The target is a TlpA family protein disulfide reductase from Bacteroidota, or possibly one domain of it: MAYLFQAEDKFGNNFNLERFIGKVVFFDTWATWCGPCINHRPKVLKFAEKYRNNDEVEILLISVDSSKDKWLSFLDKENQEFGKNLFIENGMRTEFGDNYNIKSIPRYILIGKDGKIINSNINEPSLAVENEIENALREK

The starting design is an 84-residue minibinder: MKYTKEEIIEKLREFYLEYGPEASEEELESYLESLKFADLIELEFFIDNLIIKYEETQSGEIIEEYMKRLEEIKKLLKDLLENQ

In silico complex, binder last:
């Protein structure tokens, strides 16, 4: 079973990964200080848009910034609503980073409907990743 | 000699221009602009993240030179952190 982490959304609501069990979860671990992460974001956001009407897929955009204000300011400037933007303060230095063995970012992880990790270091969004999500959707 | 945050970011630019050819000029400027808003601890996260990324690649003598340069920059940052 994947570690059931806690995170918070931009409105201050707390989320636990447990609420997404039964769905295929793709998550992007990023930070505002990570240039390569930011350069990948347009592609990740298009990916989230593609799945916006699929209730069986969750695309999570998890900031591990040390500053919630910097994260929120970035989201305001980006003005984009696709995917679920979540925050884990200093997430690489927490149980989140430890349990997923996230030593560097960007880092993408794919979790199946059963809550198990399918791929702990999957590539950025592409047709190959889409195929992996579609395969995961066919699993029970 | 003590360095400011801006001078440390400039040393990262010099590193990218000499040792890290994987970014276009526009991408490099974007990376460095995001670092201007980072605090010193986040700048350390960035450098540590970069060190780990290079450790994951398999390069002989050239990776040793990359690591030496990044560790030198990290030391300058640690000196700045200790004087804050």
């Amino acid at each position: 079973m994947a570690y059931l982490f806690q995170a918070e959304d931009k409105f201050g609501n707390n989320f636990n990964l447990e609420r997404f069990i039964g769905k295929v979860v793709f998550f992007d671990t990023w930070a505002t200080w990570c240039g390569p992460c930011i350069n990948h974001r347009p592609k990740v956001l298009k990916f989230a848009e593609k799945y916006r009407n699929n209730d069986e897929v969750e695309i999570l955009l998890i900031s591990v910034d040390s500053s919630k204000d910097k994260w929120l300011s970035f989201l305001d400037k980006e003005n984009q609503e696709f995917g679920k933007n979540l925050f884990i303060e200093n997430g690489m230095r927490t149980e989140f980073g430890d349990n997923y063995n996230i030593k560097s970012i960007p880092r993408y992880i794919l979790i199946g409907k059963d809550g198990k990790i399918i791929n702990s270091n999957i590539n950025e969004p592409s047709l190959a990743v889409e195929n992996e999500i579609e395969n995961a959707l066919r699993e029970k | 000699m003590k360095y400011t945050k801006e001078e440390i970011i400039e040393k990262l630019r010099e590193f990218y221009l000499e040792y890290g050819p994987e970014a276009s000029e526009e991408e490099l400027e974007s990376y460095l602009e995001s670092l201007k808003f980072a605090d010193l601890i986040e700048l350390e996260f960035f450098i540590d993240n970069l060190i780990i990324k290079y450790e994951e690649t398999q390069s002989g003598e050239i990776i040793e030179e990359y690591m030496k340069r990044l560790e030198e920059i990290k030391k300058l940052l640690k000196d700045l952190l200790e004087n804050q």

The site centres on the target's Trp33, just ahead of Cys34, Gly35 and Pro36. On one side lie Asp65, Ser66 and Lys70; on the other, loops carrying Met92, Arg93 and Lys103 through Pro106. The binder covers this surface with its second and third helices. All structures here, and every verdict on whether binding rises, falls or holds, come from computation rather than experiment. Each mutant is compared with the parent, the best design so far.

We begin with Y31V+D48P. The binder's Tyr31, in helix 2, rests on the target's Gly35 and Pro36, while Asp48, in helix 3, forms a salt bridge with Arg93. The result is a large predicted loss, with no reliable placement of the binder. Valine has little reach, and proline both removes the charge and tends to break a helix, so either could be responsible.

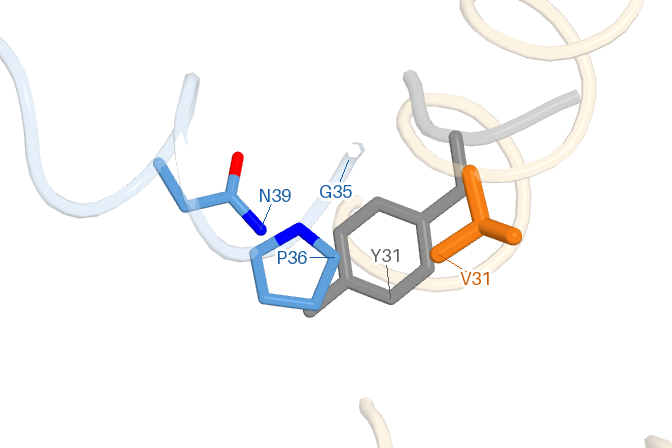
Y31V beside target Gly35, Pro36 and Asn39, with the old side chain gray, the new one orange and target residues blue. Only one of the repeated predictions is pictured each time, with dashes for its possible hydrogen bonds; the text counts only contacts that most of the models share.

In D39R+E42I, the binder's loop residue Asp39 only grazes the target's Ser66 and Lys70. Glu42, in helix 3, lies against Trp33, hydrogen-bonds to Ser66 and pairs with Lys70, though it is near the like-charged Asp65. Predicted binding drops sharply, and the docking becomes uncertain. Exchanging two acids for a base and a hydrocarbon probably suits the Lys70 neighbourhood poorly.

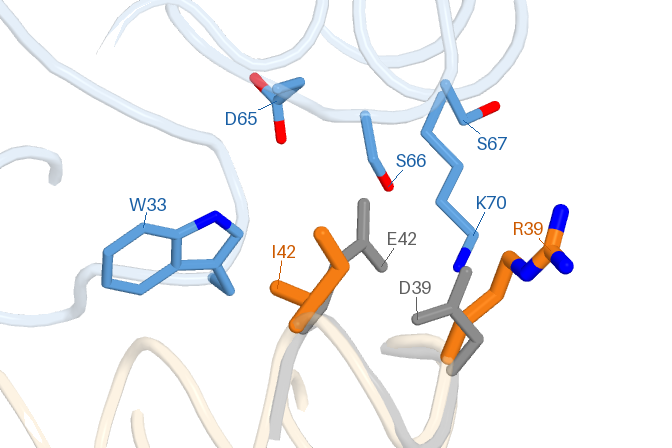
D39R+E42I laid onto the parent's pose, with target Trp33, Asp65, Ser66 and Lys70.

N49S shortens a helix 3 residue that touches the target's Trp33 and Ser104 and hydrogen-bonds to the backbone of Ile105. This is a predicted loss, and no dependable complex emerges. Serine is still polar, but likely too short to reach that backbone.

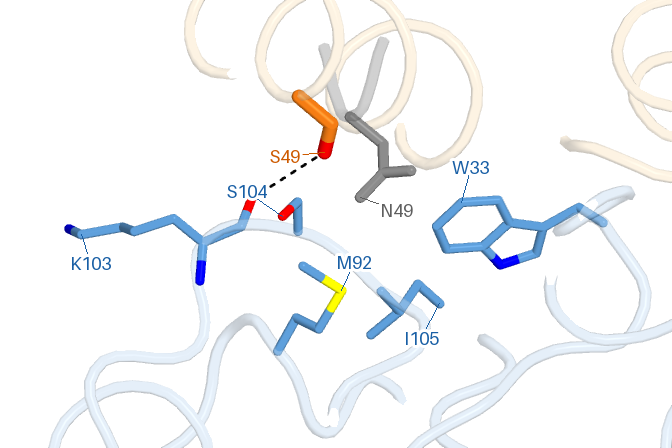
N49S with target Trp33, Ser104 and Ile105.

Y31K+E42R puts positive charges in place of the ring on the target's Gly35 and Pro36 and the acid paired with its Lys70. The predicted loss is large, and the binder's position is unresolved. Arginine might have complemented Asp65, but it would also face Lys70, and lysine lacks tyrosine's flat packing surface.

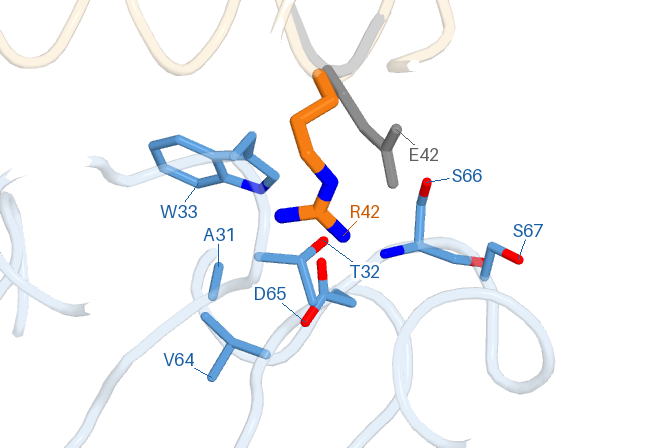
E42R laid onto the parent's pose, near target Trp33, Asp65 and Ser66.

E27D trims a helix 2 glutamate that just brushes the target's Asn39. A large predicted loss follows, without a trustworthy pose. So marginal a contact does not explain it; aspartate's weaker preference for helices may contribute.

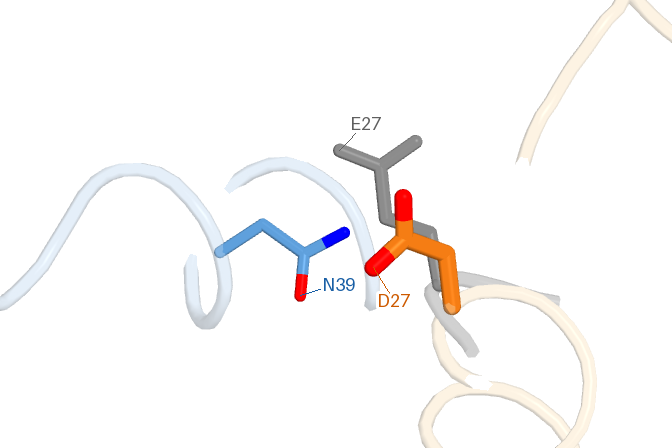
E27D and target Asn39.

A38G removes a methyl group from the binder loop between helices 2 and 3, where it makes only glancing contact with the target's Trp33 and Lys70. The mutant shows a predicted loss and cannot be placed with confidence. Glycine may loosen the loop leading into the main binding helix.

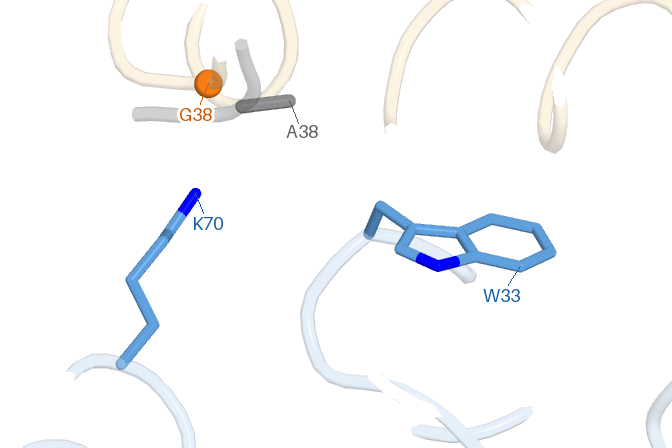
A38G with target Trp33 and Lys70.

E42L+F45Y alters the acid serving the target's Ser66 and Lys70, along with Phe45, which lies against Trp33 and Arg93 from helix 3. Again the predicted loss is large and the docking unclear. Leucine cannot make the polar bonds, and the added hydroxyl may crowd the interface, but the two effects cannot be separated.

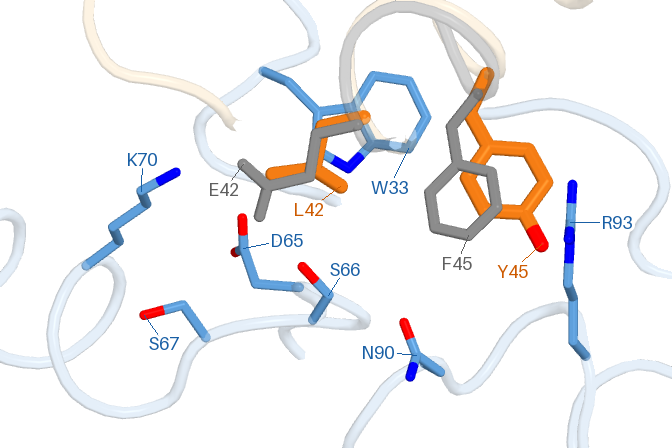
E42L+F45Y laid onto the parent's pose, with target Trp33, Ser66, Lys70 and Arg93.

Y31Q+E42V replaces the ring over the target's Pro36 with an amide, and the partner of Ser66 and Lys70 with a small hydrophobe. It brings a large predicted loss and no settled binding mode. Lost packing and lost hydrogen bonding are both plausible causes.

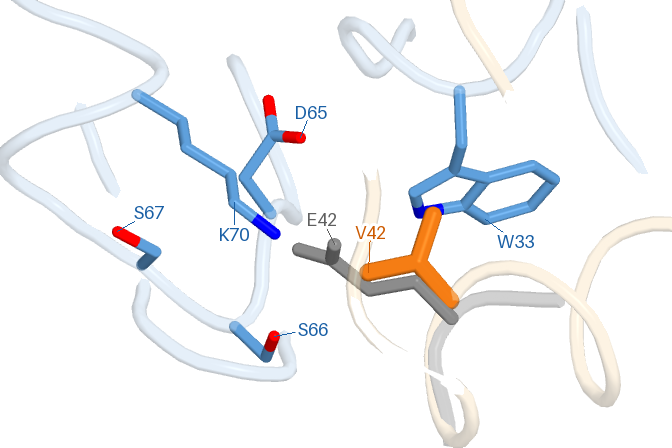
E42V laid onto the parent's pose, with target Trp33, Asp65, Ser66 and Lys70.

In S34L+F45M, the binder's Ser34 in helix 2 skims the target's Thr32, Trp33, Gly35 and Ile38, while Phe45 leans on Trp33 and Arg93. This is a predicted gain, and the mutant becomes the parent. Leu34 now packs against Ile38, and Met45 keeps the contact with Trp33. Leucine seems to fill underused hydrophobic space, and flexible methionine may fit more easily than a ring, though neither is tested alone.

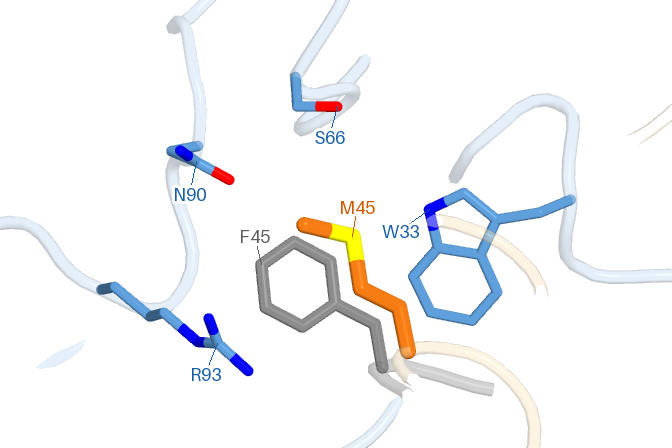
F45M with target Trp33, Ser66, Asn90 and Arg93.

E42D shortens the acid that, in this parent, touches the target's Trp33 and forms a salt bridge with Lys70. It gives a predicted gain and is carried forward. Asp42 gives up the salt bridge and remains near Asp65, but hydrogen-bonds to Trp33 and to Ser66, including its backbone. The binder's Ile41 also settles onto Ser66, and its Met45 onto Met92 and Arg93. The shorter side chain apparently lets helix 3 seat more snugly while satisfying nearby polar groups.

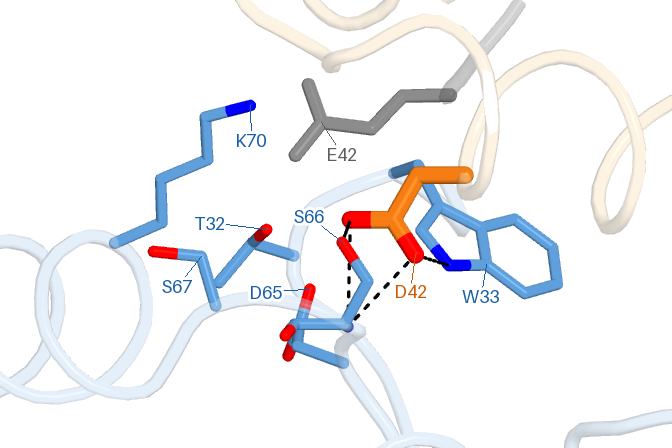
E42D among target Trp33, Asp65, Ser66 and Lys70.

L34G+D48L edits the leucine now lying on the target's Trp33 and Ile38, and the aspartate paired with Arg93. The pair produces a large predicted loss. Gly34 makes no lasting contact, and Leu48 hardly reaches Arg93. Giving up both hydrophobic packing and a salt bridge probably accounts for it, and glycine may weaken helix 2 as well.

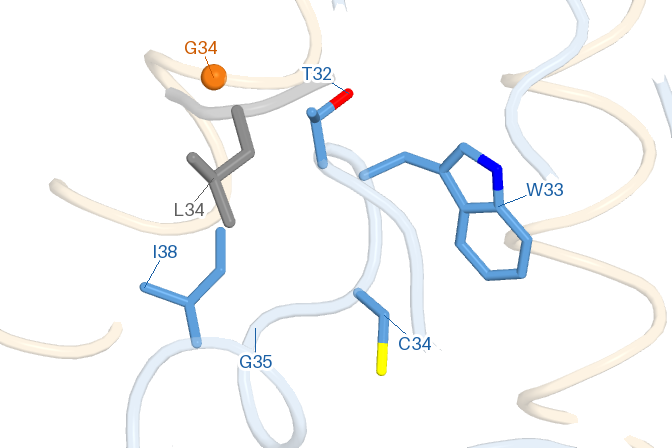
L34G with target Trp33, Gly35 and Ile38.

For Y31D+I52L, the parent's Tyr31 covers the target's Gly35 and Pro36 and now hydrogen-bonds to Asn39; Ile52, in helix 3, sits on Lys103 and Ser104. Predicted binding falls steeply. Asp31 scarcely meets Gly35 and Pro36, and Leu52 keeps Lys103 but leaves Ser104. Every mutant lacking Tyr31 has fared badly, which suggests the ring matters, although each carried a second edit.

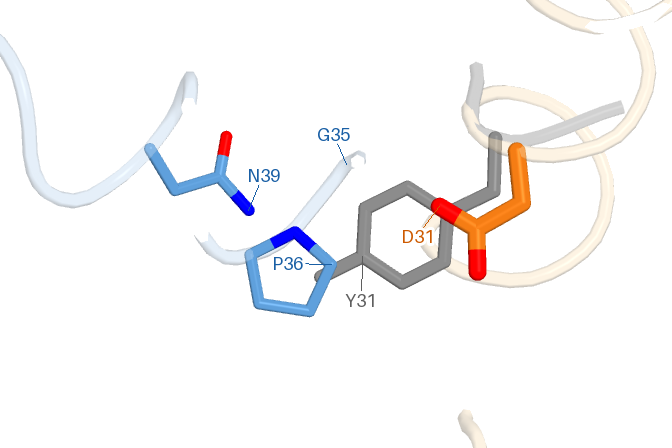
Y31D with target Gly35, Pro36 and Asn39.

M45E+N49S changes the methionine spanning the target's Trp33, Met92 and Arg93, and the asparagine bonded to the Ile105 backbone. The outcome is a large predicted loss. Glu45 does form a salt bridge with Arg93, but Ser49 retains only Ser104. Elsewhere, the binder's Leu34 comes away from Ile38, and its Ile52 and Lys53 from Ser104. N49S was already unfavorable alone, and a charge beside Trp33 and Met92 may add to the cost.

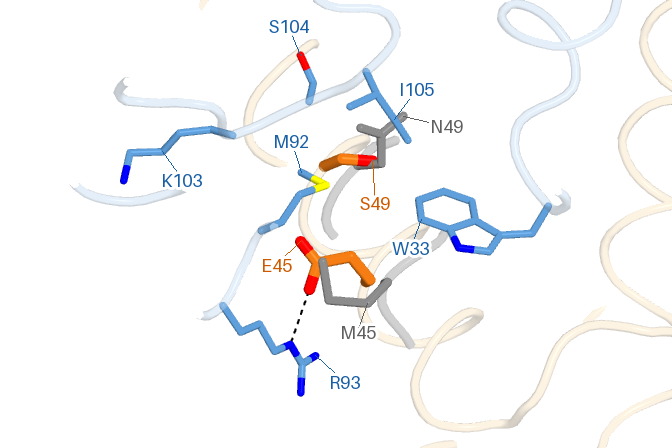
M45E+N49S with target Trp33, Met92, Arg93, Ser104 and Ile105.

K2I+I52V combines a change near the binder's N terminus, which makes no steady target contact, with a trim of the isoleucine on the target's Lys103 and Ser104. A predicted gain makes this the new parent. Ile2 stays off the target, and Val52 keeps the same partners. The contacts do not explain the gain, though valine is evidently large enough here.

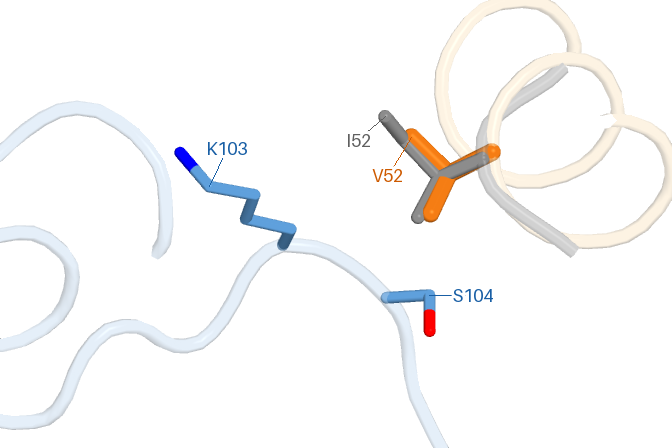
I52V with target Lys103 and Ser104.

E27I+Y66I replaces the glutamate at the fringe of the target's Asn39 and the binder's Tyr66, in helix 4, away from the interface. This too is a predicted gain, and both edits stay. Neither isoleucine holds a target contact, so the benefit may arise within the binder. Since Glu27 proves dispensable, the earlier E27D loss more likely reflects aspartate itself.

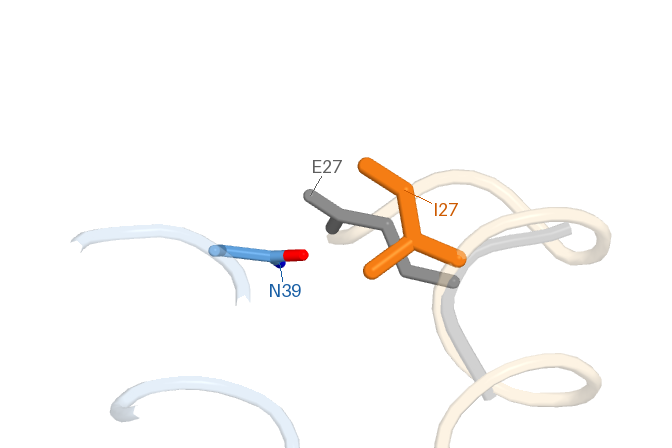
E27I and target Asn39.

I41F+D42S enlarges the helix 3 isoleucine resting on the target's Ser66 and removes the carboxylate bonded to Trp33 and Ser66. A large predicted loss results, with no convincing pose. Serine probably cannot reproduce those hydrogen bonds, and phenylalanine may be too bulky for a closely seated helix.

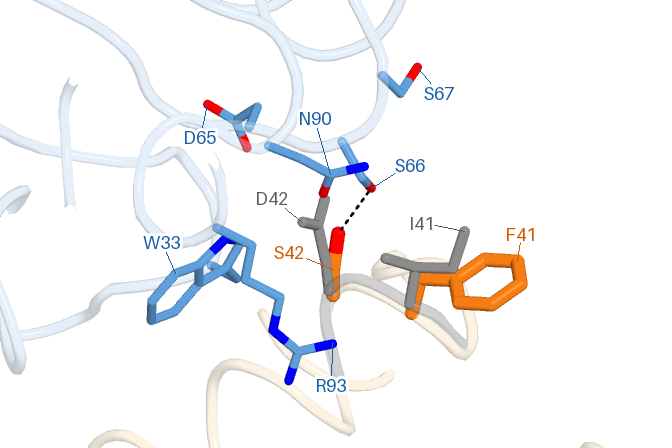
I41F+D42S with target Trp33, Asp65, Ser66 and Arg93.

L34F+L35I alters neighbours in helix 2: Leu34, on the target's Trp33 and Ile38, and Leu35, in faint contact with Trp33. The predicted loss is large. Yet Phe34 keeps both partners and adds Gly35, and Ile35 packs against Trp33. The contacts offer no explanation; the bulky ring or the β-branched isoleucine may strain the binder.

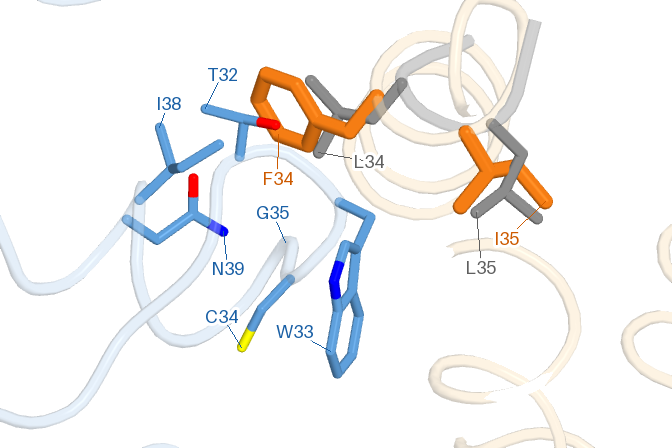
L34F+L35I with target Trp33, Gly35 and Ile38.

I51K places a charge at a helix 3 position with no persistent target contact. Predicted binding is essentially unchanged, and the parent is kept. Lys51 does not engage the target either, which probably explains the indifference.

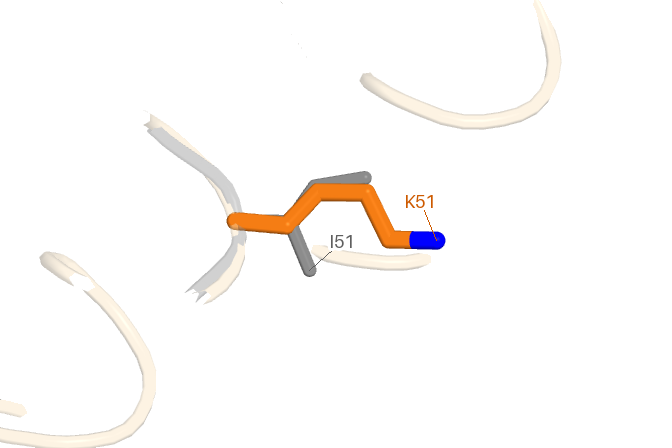
I51K, with no target residue close enough to be drawn.

The best design carries K2I+E27I+S34L+E42D+F45M+I52V+Y66I. It has a confidently modelled interface and a large predicted gain over the start: MIYTKEEIIEKLREFYLEYGPEASEEILESYLELLKFADLIDLEMFIDNLIVKYEETQSGEIIEEIMKRLEEIKKLLKDLLENQ

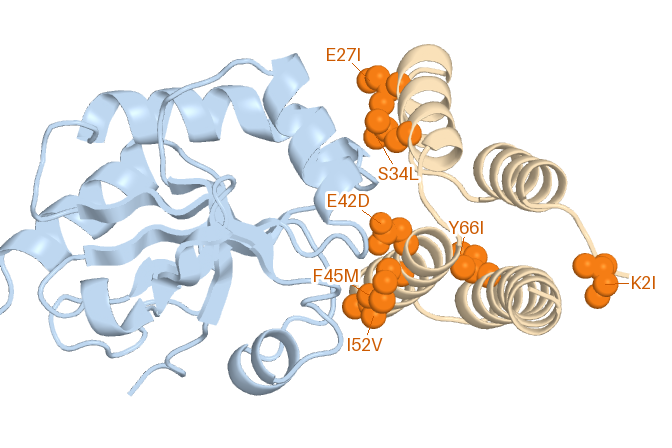
The final complex, with the target pale blue, the binder pale orange and side chains that differ from the start as orange spheres.

The predictions favor a binder that surrounds the target's Trp33 with well-fitted hydrophobic side chains: Leu34, which also reaches Ile38, Met45, which extends to Met92 and Arg93, and Phe46. Two polar residues appear to anchor this patch, and each is supported by a single edit: Asp42, bonding to Trp33 and Ser66, and Asn49, reaching the backbone of Ile105.

At the edges, the favored design keeps an aromatic Tyr31 over the target's Gly35 and Pro36, acids at binder positions 44 and 48 facing Arg93, and a compact Val52 against Lys103 and Ser104. The binder's Phe37 and Asp39 hydrogen-bond to Lys70 and Ser66 respectively, and its Ile41 rests on Ser66.

The predictions disfavor shortening the binder's Asn49, glycine at position 38 and aspartate at 27. On the weaker evidence of paired edits, they also disfavor replacing Tyr31, removing the acid at 42 or 48, and putting glycine or a ring at 34. An extra contact or salt bridge does not by itself improve predicted binding; side chains of the right length and shape seem to matter more.